Client: The target is a 2'-5' RNA ligase family protein from Bacillaceae.

Target sequence: MYAVIALFDATLEQKIKKIWEGLESNKISYYAQEVEDRVPHITIASYKEIPVKNFINEIEIFYKNKRQVQLDFQTIGSFVSTRTLFYSPTVTKELMDFHSNHHHHHQYFASYNKEEDSLYLPRKWVPHCTLANRLSQEKLQEAYSYCLEINEKIEGKINRIGLIKIDGSKCAPVIYSQSLIER

Starting minibinder: MESAEEILARMEEQAAQAENPEEAADVFSAYFRLIAEYALKDEISLDELYQRLRDASPNGEEAFEYLYL

Structure prediction before any mutation:
């Protein structure tokens, strides 16, 4: 399985990692440690199997001239069914176009999408950066309260696109990444 | 206090009962938390935990897709 992920500038990445570390040190969530080398991200698309070399060539050509996207995380949300806590970015036209343009341009690969009703597909996408996942109801409440006490602005940019390979090992390595153009 | 093998045996039993990949992922996360809280990470590696879940559950391989994203 493969996923296309939006990656953050170093400052925003470190802010999310510090939140993950805070959740761990308070014995609330161990999300970041369940996978080795987990990185903060927003998922753009997921695929079962793809012709990887051809796909990498296509995303390289597509993203080499794409601009960075501003992110402002003002919303804490939860997926009810999975007991997930996440930051939701302000839904700007630039962010929605970034996602929709990926799927429109790469429509040749749409038959490889993980599920027909995936939350990563156009019209179904809920943009989010995961803070904790698969919590008990009590731990979800604790995680929410922890995140409400954060006084820092949680803002930055999508400055890279990445392709991760998910093969059932402890790692999901970034097998390709592409920098986006500064605005 | 439970031993590392007693914890793994309980995880394997619950993983075998999982009816779908999301339930198997829930089992993994619950037992990863327990291992971390009992300070047993030096006795049970992440690789061993992945392997034990994968072998115990018919849904084990697909479960890891729900852990990554």
């Amino acid at each position: 399985m493969y996923a296309v992920i939006a990656l953050f500038d170093a400052t925003l990445e470190q802010k999310i990692k510090k939140i993950w570390e805070g959740l761990e040190s308070n014995k609330i969530s161990y999300y970041a440690q369940e996978v080795e080398d987990r990185v903060p991200h927003i998922t753009i698309a997921s695929y079962k199997e793809i012709p990887v070399k051809n796909f990498i060539n296509e995303i390289e050509i597509f993203y080499k001239n794409k601009r960075q996207v501003q992110l402002d995380f003002q919303t804490i949300g939860s997926f009810v069914s999975t007991r997930t806590l996440f930051y939701s970015p302000t839904v700007t036209k630039e962010l929605m176009d970034f996602h929709s343009n990926h799927h429109h341009h790469h429509q040749y690969f749409a038959s490889y999408n993980k599920e027909e009703d995936s939350l990563y597909l156009p019209r179904k996408w809920v943009p989010h950066c995961t803070l904790a996942n698969r919590l008990s109801q009590e731990k979800l409440q604790e995680a929410y309260s922890y995140c409400l006490e954060i006084n820092e602005k949680i803002e930055g940019k999508i400055n890279r696109i990445g392709l991760i390979k998910i093969d059932g090992s402890k790692c999901a390595p970034v097998i390709y990444s592409q920098s986006l153009i500064e605005r | 206090m439970e031993s590392a093998e007693e914890i793994l045996a309980r995880m394997e039993e619950q993983a075998a009962q999982a009816e779908n990949p999301e339930e198997a992922a829930d089992v993994f996360s619950a037992y990863f938390r327990l291992i971390a809280e009992y300070a047993l990470k030096d006795e049970i590696s992440l690789d061993e935990l992945y392997q034990r879940l994968r072998d115990a559950s018919p849904n084990g391989e697909e479960a890891f897709e729900y852990l990554y994203l």

Consultant: All structures and effects on binding here are computed predictions, untested by experiment.

Client: What does S29V/Y68A, or S29->V/Y68->A, do in the binder?

Consultant: The modelled interface improves, and this variant becomes the parent. V29 trades a hydrogen bond to target E34 for packing. A68 gives up most of the tyrosine's contacts, while binder F64 gains target V35, I166 and K170, suggesting that alanine makes room for it.

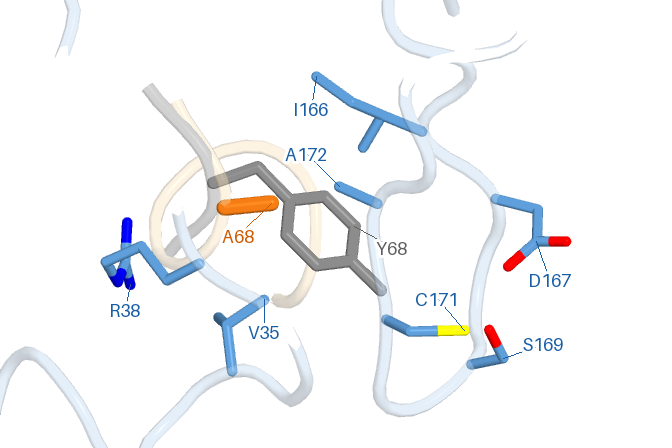
Y68->A near target V35, R38 and I166, with the old side chain gray, the new one orange and target residues blue. Only one of the repeated predictions is pictured each time, with dashes for its possible hydrogen bonds; the text counts only contacts that most of the models share.

Client: What about A25->G/F32->Q/K41->R?

Consultant: It ranks far lower, with no reliable bound arrangement. In the parent, A25 rests against target R134, F32 against target Y30, Q33 and E34, and K41 pairs with target E24. Losing the ring or loosening the helix with glycine could be responsible.

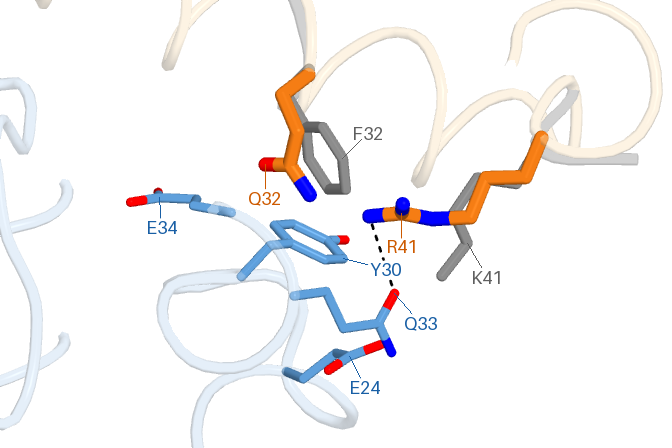
F32->Q/K41->R beside target E24, Y30, Q33 and E34.

Client: And D47->Y/E62->D?

Consultant: This is a much poorer predicted binder. Y47 still meets target K170, but the shorter D62 loses glutamate's salt bridge to target K114, perhaps for lack of reach.

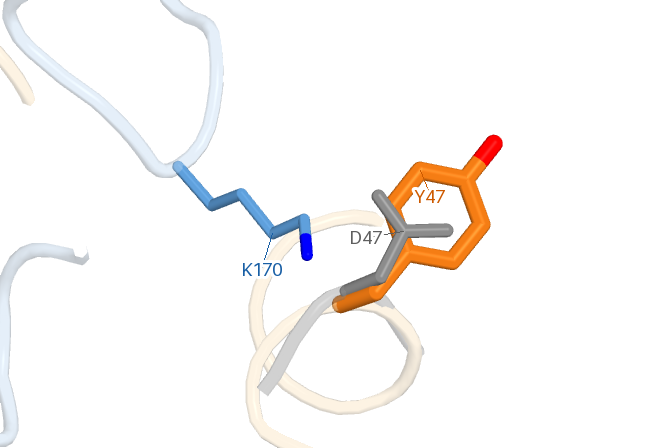
D47->Y beside target K170.

Client: How does E37->T/E65->Q/L67->F fare?

Consultant: It is predicted to weaken binding. T37 gains a hydrogen bond to target Y30 and F67 reaches target V35, but binder F64 loses that same valine. Uncharged Q65 also forfeits target I166 and the K114 salt bridge, which may outweigh the gains.

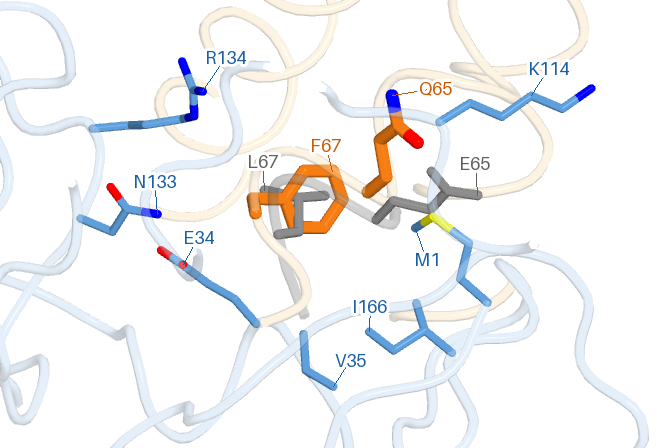
E65->Q/L67->F near target M1, V35, K114 and I166.

Client: What happens with D47->Q/E65->D?

Consultant: The pair is predicted to be neutral, so the parent stays. Q47 eases away from target K170. D65 loses target I166 but retains M1 and the K114 salt bridge, suggesting that either acid serves in this parent.

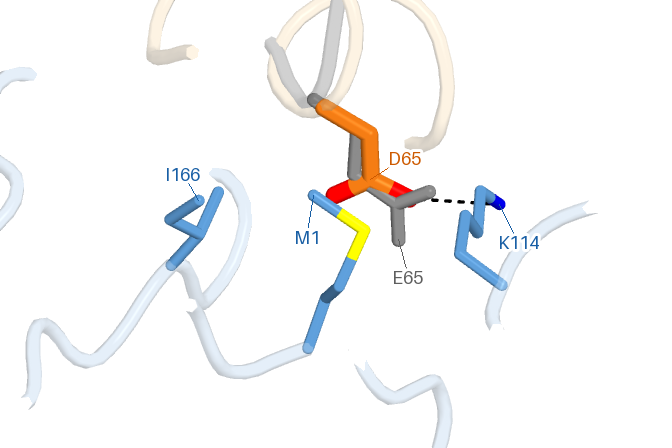
E65->D with target M1, K114 and I166.

Client: And F28->L/F64->L/E65->A?

Consultant: The modelled interface deteriorates. L28 lets go of target E34, L64 keeps only target G168 from the ring's broad footprint, and A65 cannot pair with target K114. Shrinking all three probably sacrifices too much contact.

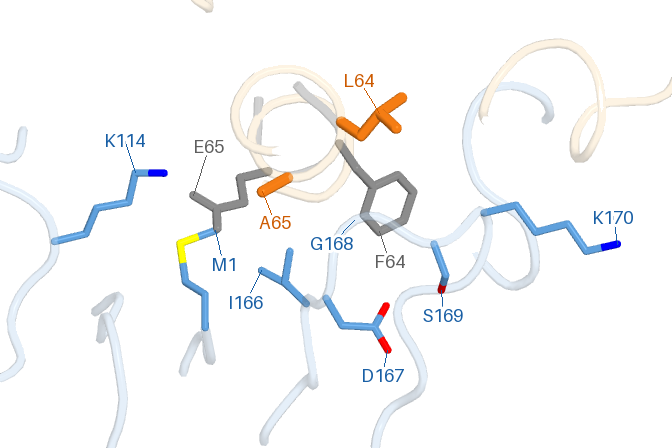
F64->L/E65->A near target M1, K114, I166 and G168.

Client: What does A25->K/A68->K do?

Consultant: It is predicted to be strongly deleterious, and the binder's placement becomes uncertain. The alanines sit against target R134 and R38 respectively, where long, positive lysines plausibly bring crowding and repulsion.

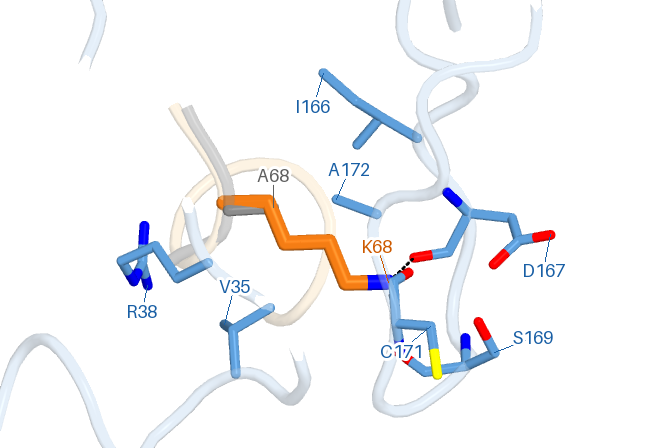
A68->K among target V35, R38 and I166.

Client: How about E61->M/Y66->R?

Consultant: It ranks far lower, without a dependable model of the complex. Both original helix 4 residues are peripheral: E61 grazes target G168, and Y66 grazes target E115, N133 and R134. Such light contacts don't explain the drop.

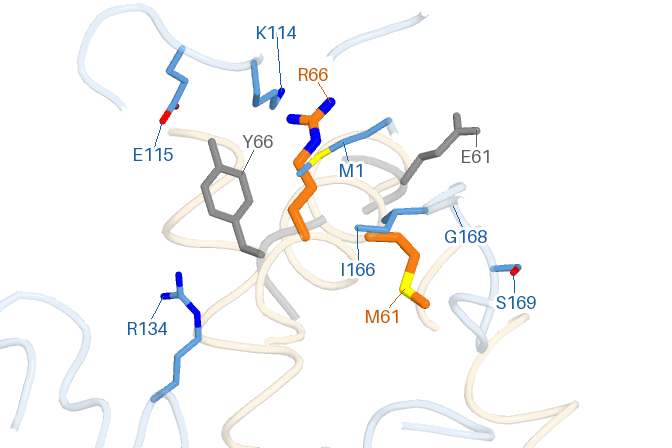
E61->M/Y66->R laid onto the parent's pose, near target E115, R134 and G168.

Client: And A25->G/F32->W?

Consultant: Predicted binding weakens sharply. G25 scarcely reaches target R134, and binder E22 loses its salt bridge there. W32 keeps target E34 but loses Y30 and Q33, so the larger ring may fit poorly, though glycine could share the blame.

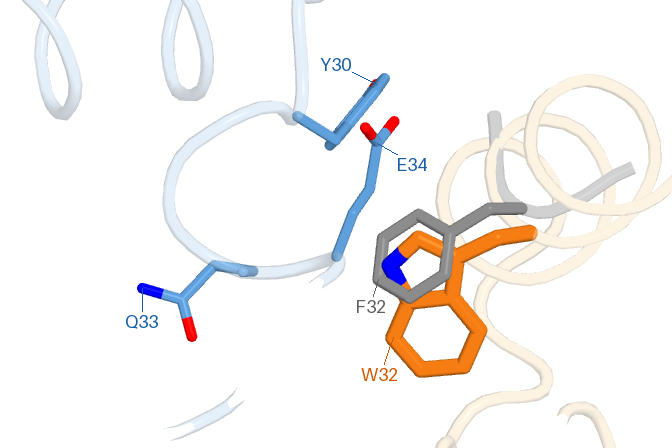
F32->W beside target Y30, Q33 and E34.

Client: What comes of R33->Q/D47->G?

Consultant: This variant ranks higher and becomes the parent. Binder Q33 keeps the contact with target Y30, adds K139 and hydrogen-bonds to the target's I28 backbone. Removing a positive charge near that lysine may help. G47 largely relinquishes target K170, so that contact seems dispensable.

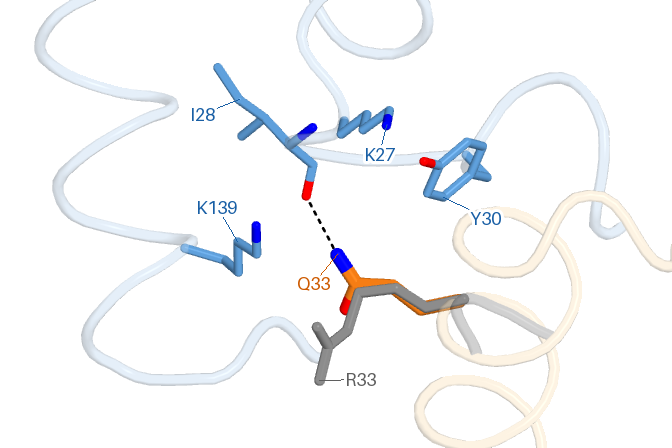
R33->Q near target I28, Y30 and K139.

Client: What about V29->E/Q33->K/L67->V?

Consultant: The modelled interface deteriorates badly. E29 puts a negative charge beside target E34, and K33 loses target I28 and K139, so charge mismatch is a likely cause. V67 preserves the backbone hydrogen bond to target R38.

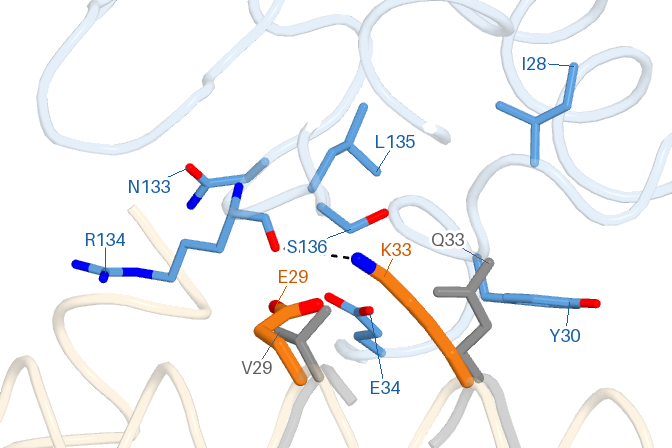
V29->E/Q33->K with target I28, Y30, E34 and R134.

Client: And A39->D/F64->L/L69->F?

Consultant: It is a better predicted binder, and all three replacements carry forward. The terminal F69 keeps leucine's contacts with target M1, Y120 and I166 and adds S46, while its backbone hydrogen bonding shifts from target H41 to Y31 and R38. D39 makes no lasting contact and L64 retains only target G168, so better filling by F69 is plausible, though not isolated.

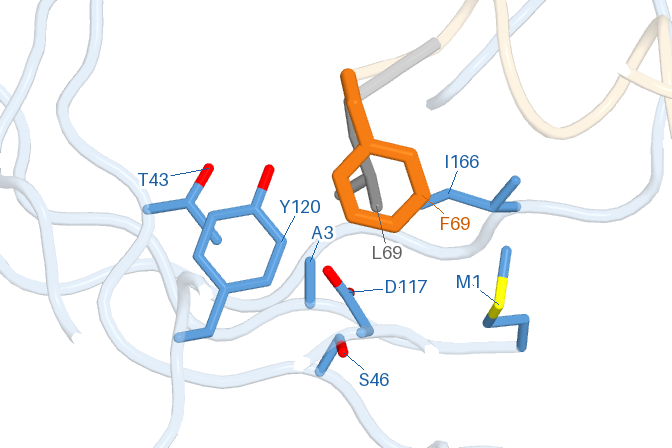
L69->F among target M1, S46, Y120 and I166.

Client: How does A25->D/V29->I compare?

Consultant: It ranks far below the parent. D25 gains a salt bridge to target R134, but binder E22 loses its own. I29 keeps valine's partners, while binder Q33 loses target I28 and K139. The extra bulk may displace helix 2.

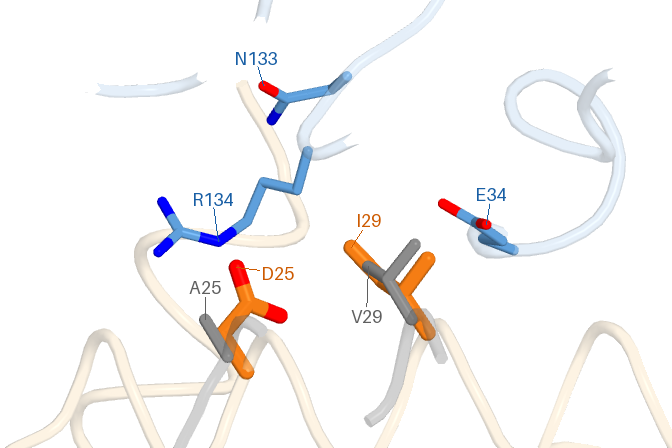
A25->D/V29->I beside target E34, N133 and R134.

Client: What does F32->M/L46->V/E65->D give?

Consultant: A much poorer predicted binder. M32 holds target Y30 but loses Q33 and E34, V46 also leaves target E34, and D65 keeps only target M1. Since E65->D appears in an earlier neutral variant, disrupted packing around target E34 is the likelier cause.

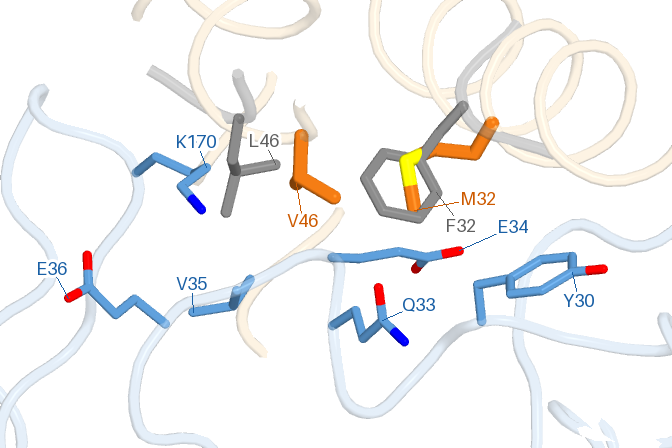
F32->M/L46->V near target Y30, Q33, E34 and K170.

Client: And E37->Q/L64->Y/A68->L?

Consultant: These are predicted to weaken binding greatly. Y64 gains packing and hydrogen bonds along the target's K170 to A172 loop, but Q37 loses the salt bridge to target K139, and L68 loses the backbone bond to target R38. Two enlarged neighbours may push helix 4 out of position.

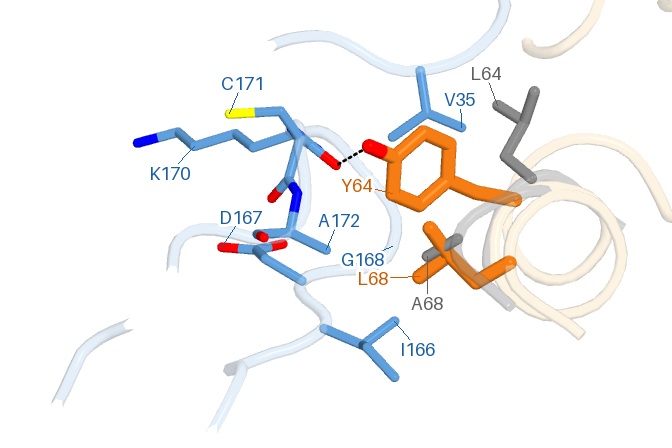
L64->Y/A68->L with target V35, I166, K170 and A172.

Client: How about Y50->K/L67->I?

Consultant: The modelled interface deteriorates markedly. Y50 hydrogen-bonds to the target's E34 backbone and lies along its G168 to K170 loop, whereas K50 hardly engages either. I67 keeps its backbone bond to target R38, although binder A68 loses its own. Losing the tyrosine probably matters most.

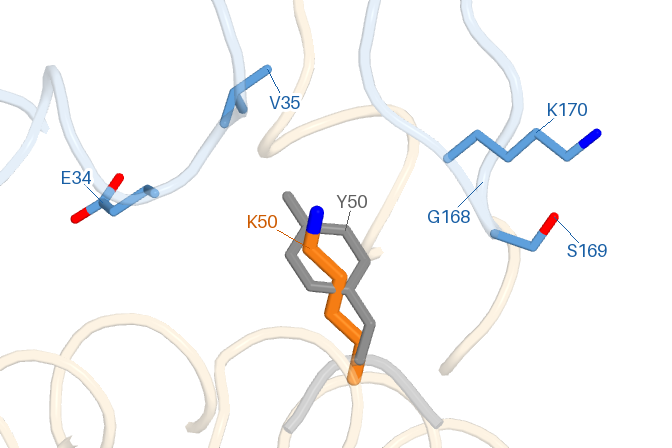
Y50->K near target E34, G168, S169 and K170.

Client: And E61->Y/L64->F?

Consultant: This variant ranks lower. Y61 settles against target G168 and F64 regains its broad footprint, but binder Y50 loses target G168 and S169, and binder E65 loses target I166. The rings may compete with Y50 for that loop.

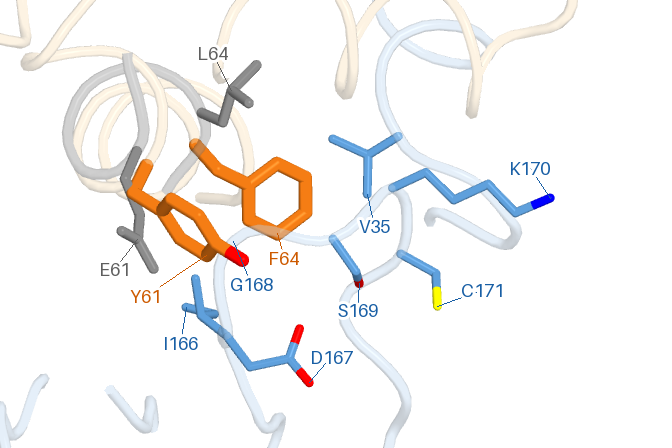
E61->Y/L64->F beside target V35, I166, G168 and S169.

Client: Which design is best overall?

Consultant: The one carrying S29->V/R33->Q/A39->D/D47->G/F64->L/Y68->A/L69->F, which ranks far above the start and has a confidently predicted interface.

Its sequence: MESAEEILARMEEQAAQAENPEEAADVFVAYFQLIAEYDLKDEISLGELYQRLRDASPNGEEALEYLAF

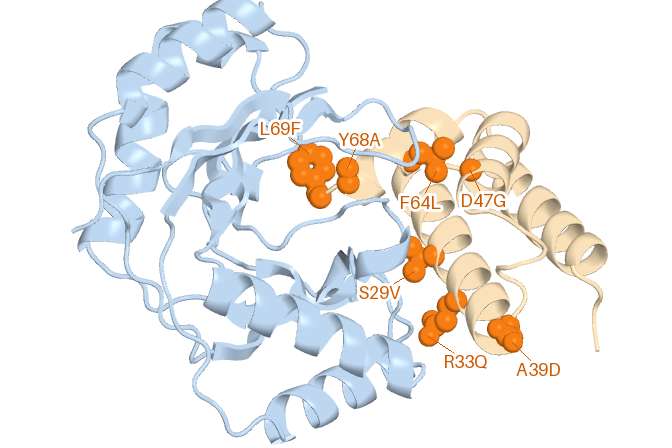
The final complex, with the target pale blue, the binder pale orange and side chains that differ from the start as orange spheres.

Client: What does this target want from a binder?

Consultant: Replacements come in groups, so individual preferences are inferences. On binder helix 2, the predictions favor small A25 and acidic E22 and D26 around target R134, with compact V29 and aromatic F32 against target E34. Neutral, polar Q33 and acidic E37 in the binder suit target Y30 and K139. On helix 3, they favor hydrophobic L46 and the ring and hydroxyl of Y50, spanning target E34 and K170.

Toward the binder's end, they favor an acid at 65, small A68 with its backbone bonded to target R38, and aromatic F69 among target M1, Y120 and I166, with leucine sufficient at 64 alongside it.

They disfavor like charges near target E34, R38, R134 or K139, replacing binder F32 or Y50, and glycine or bulk at binder position 25. Crowding binder positions 64 and 68 also looks best avoided, since added contacts can cost existing ones.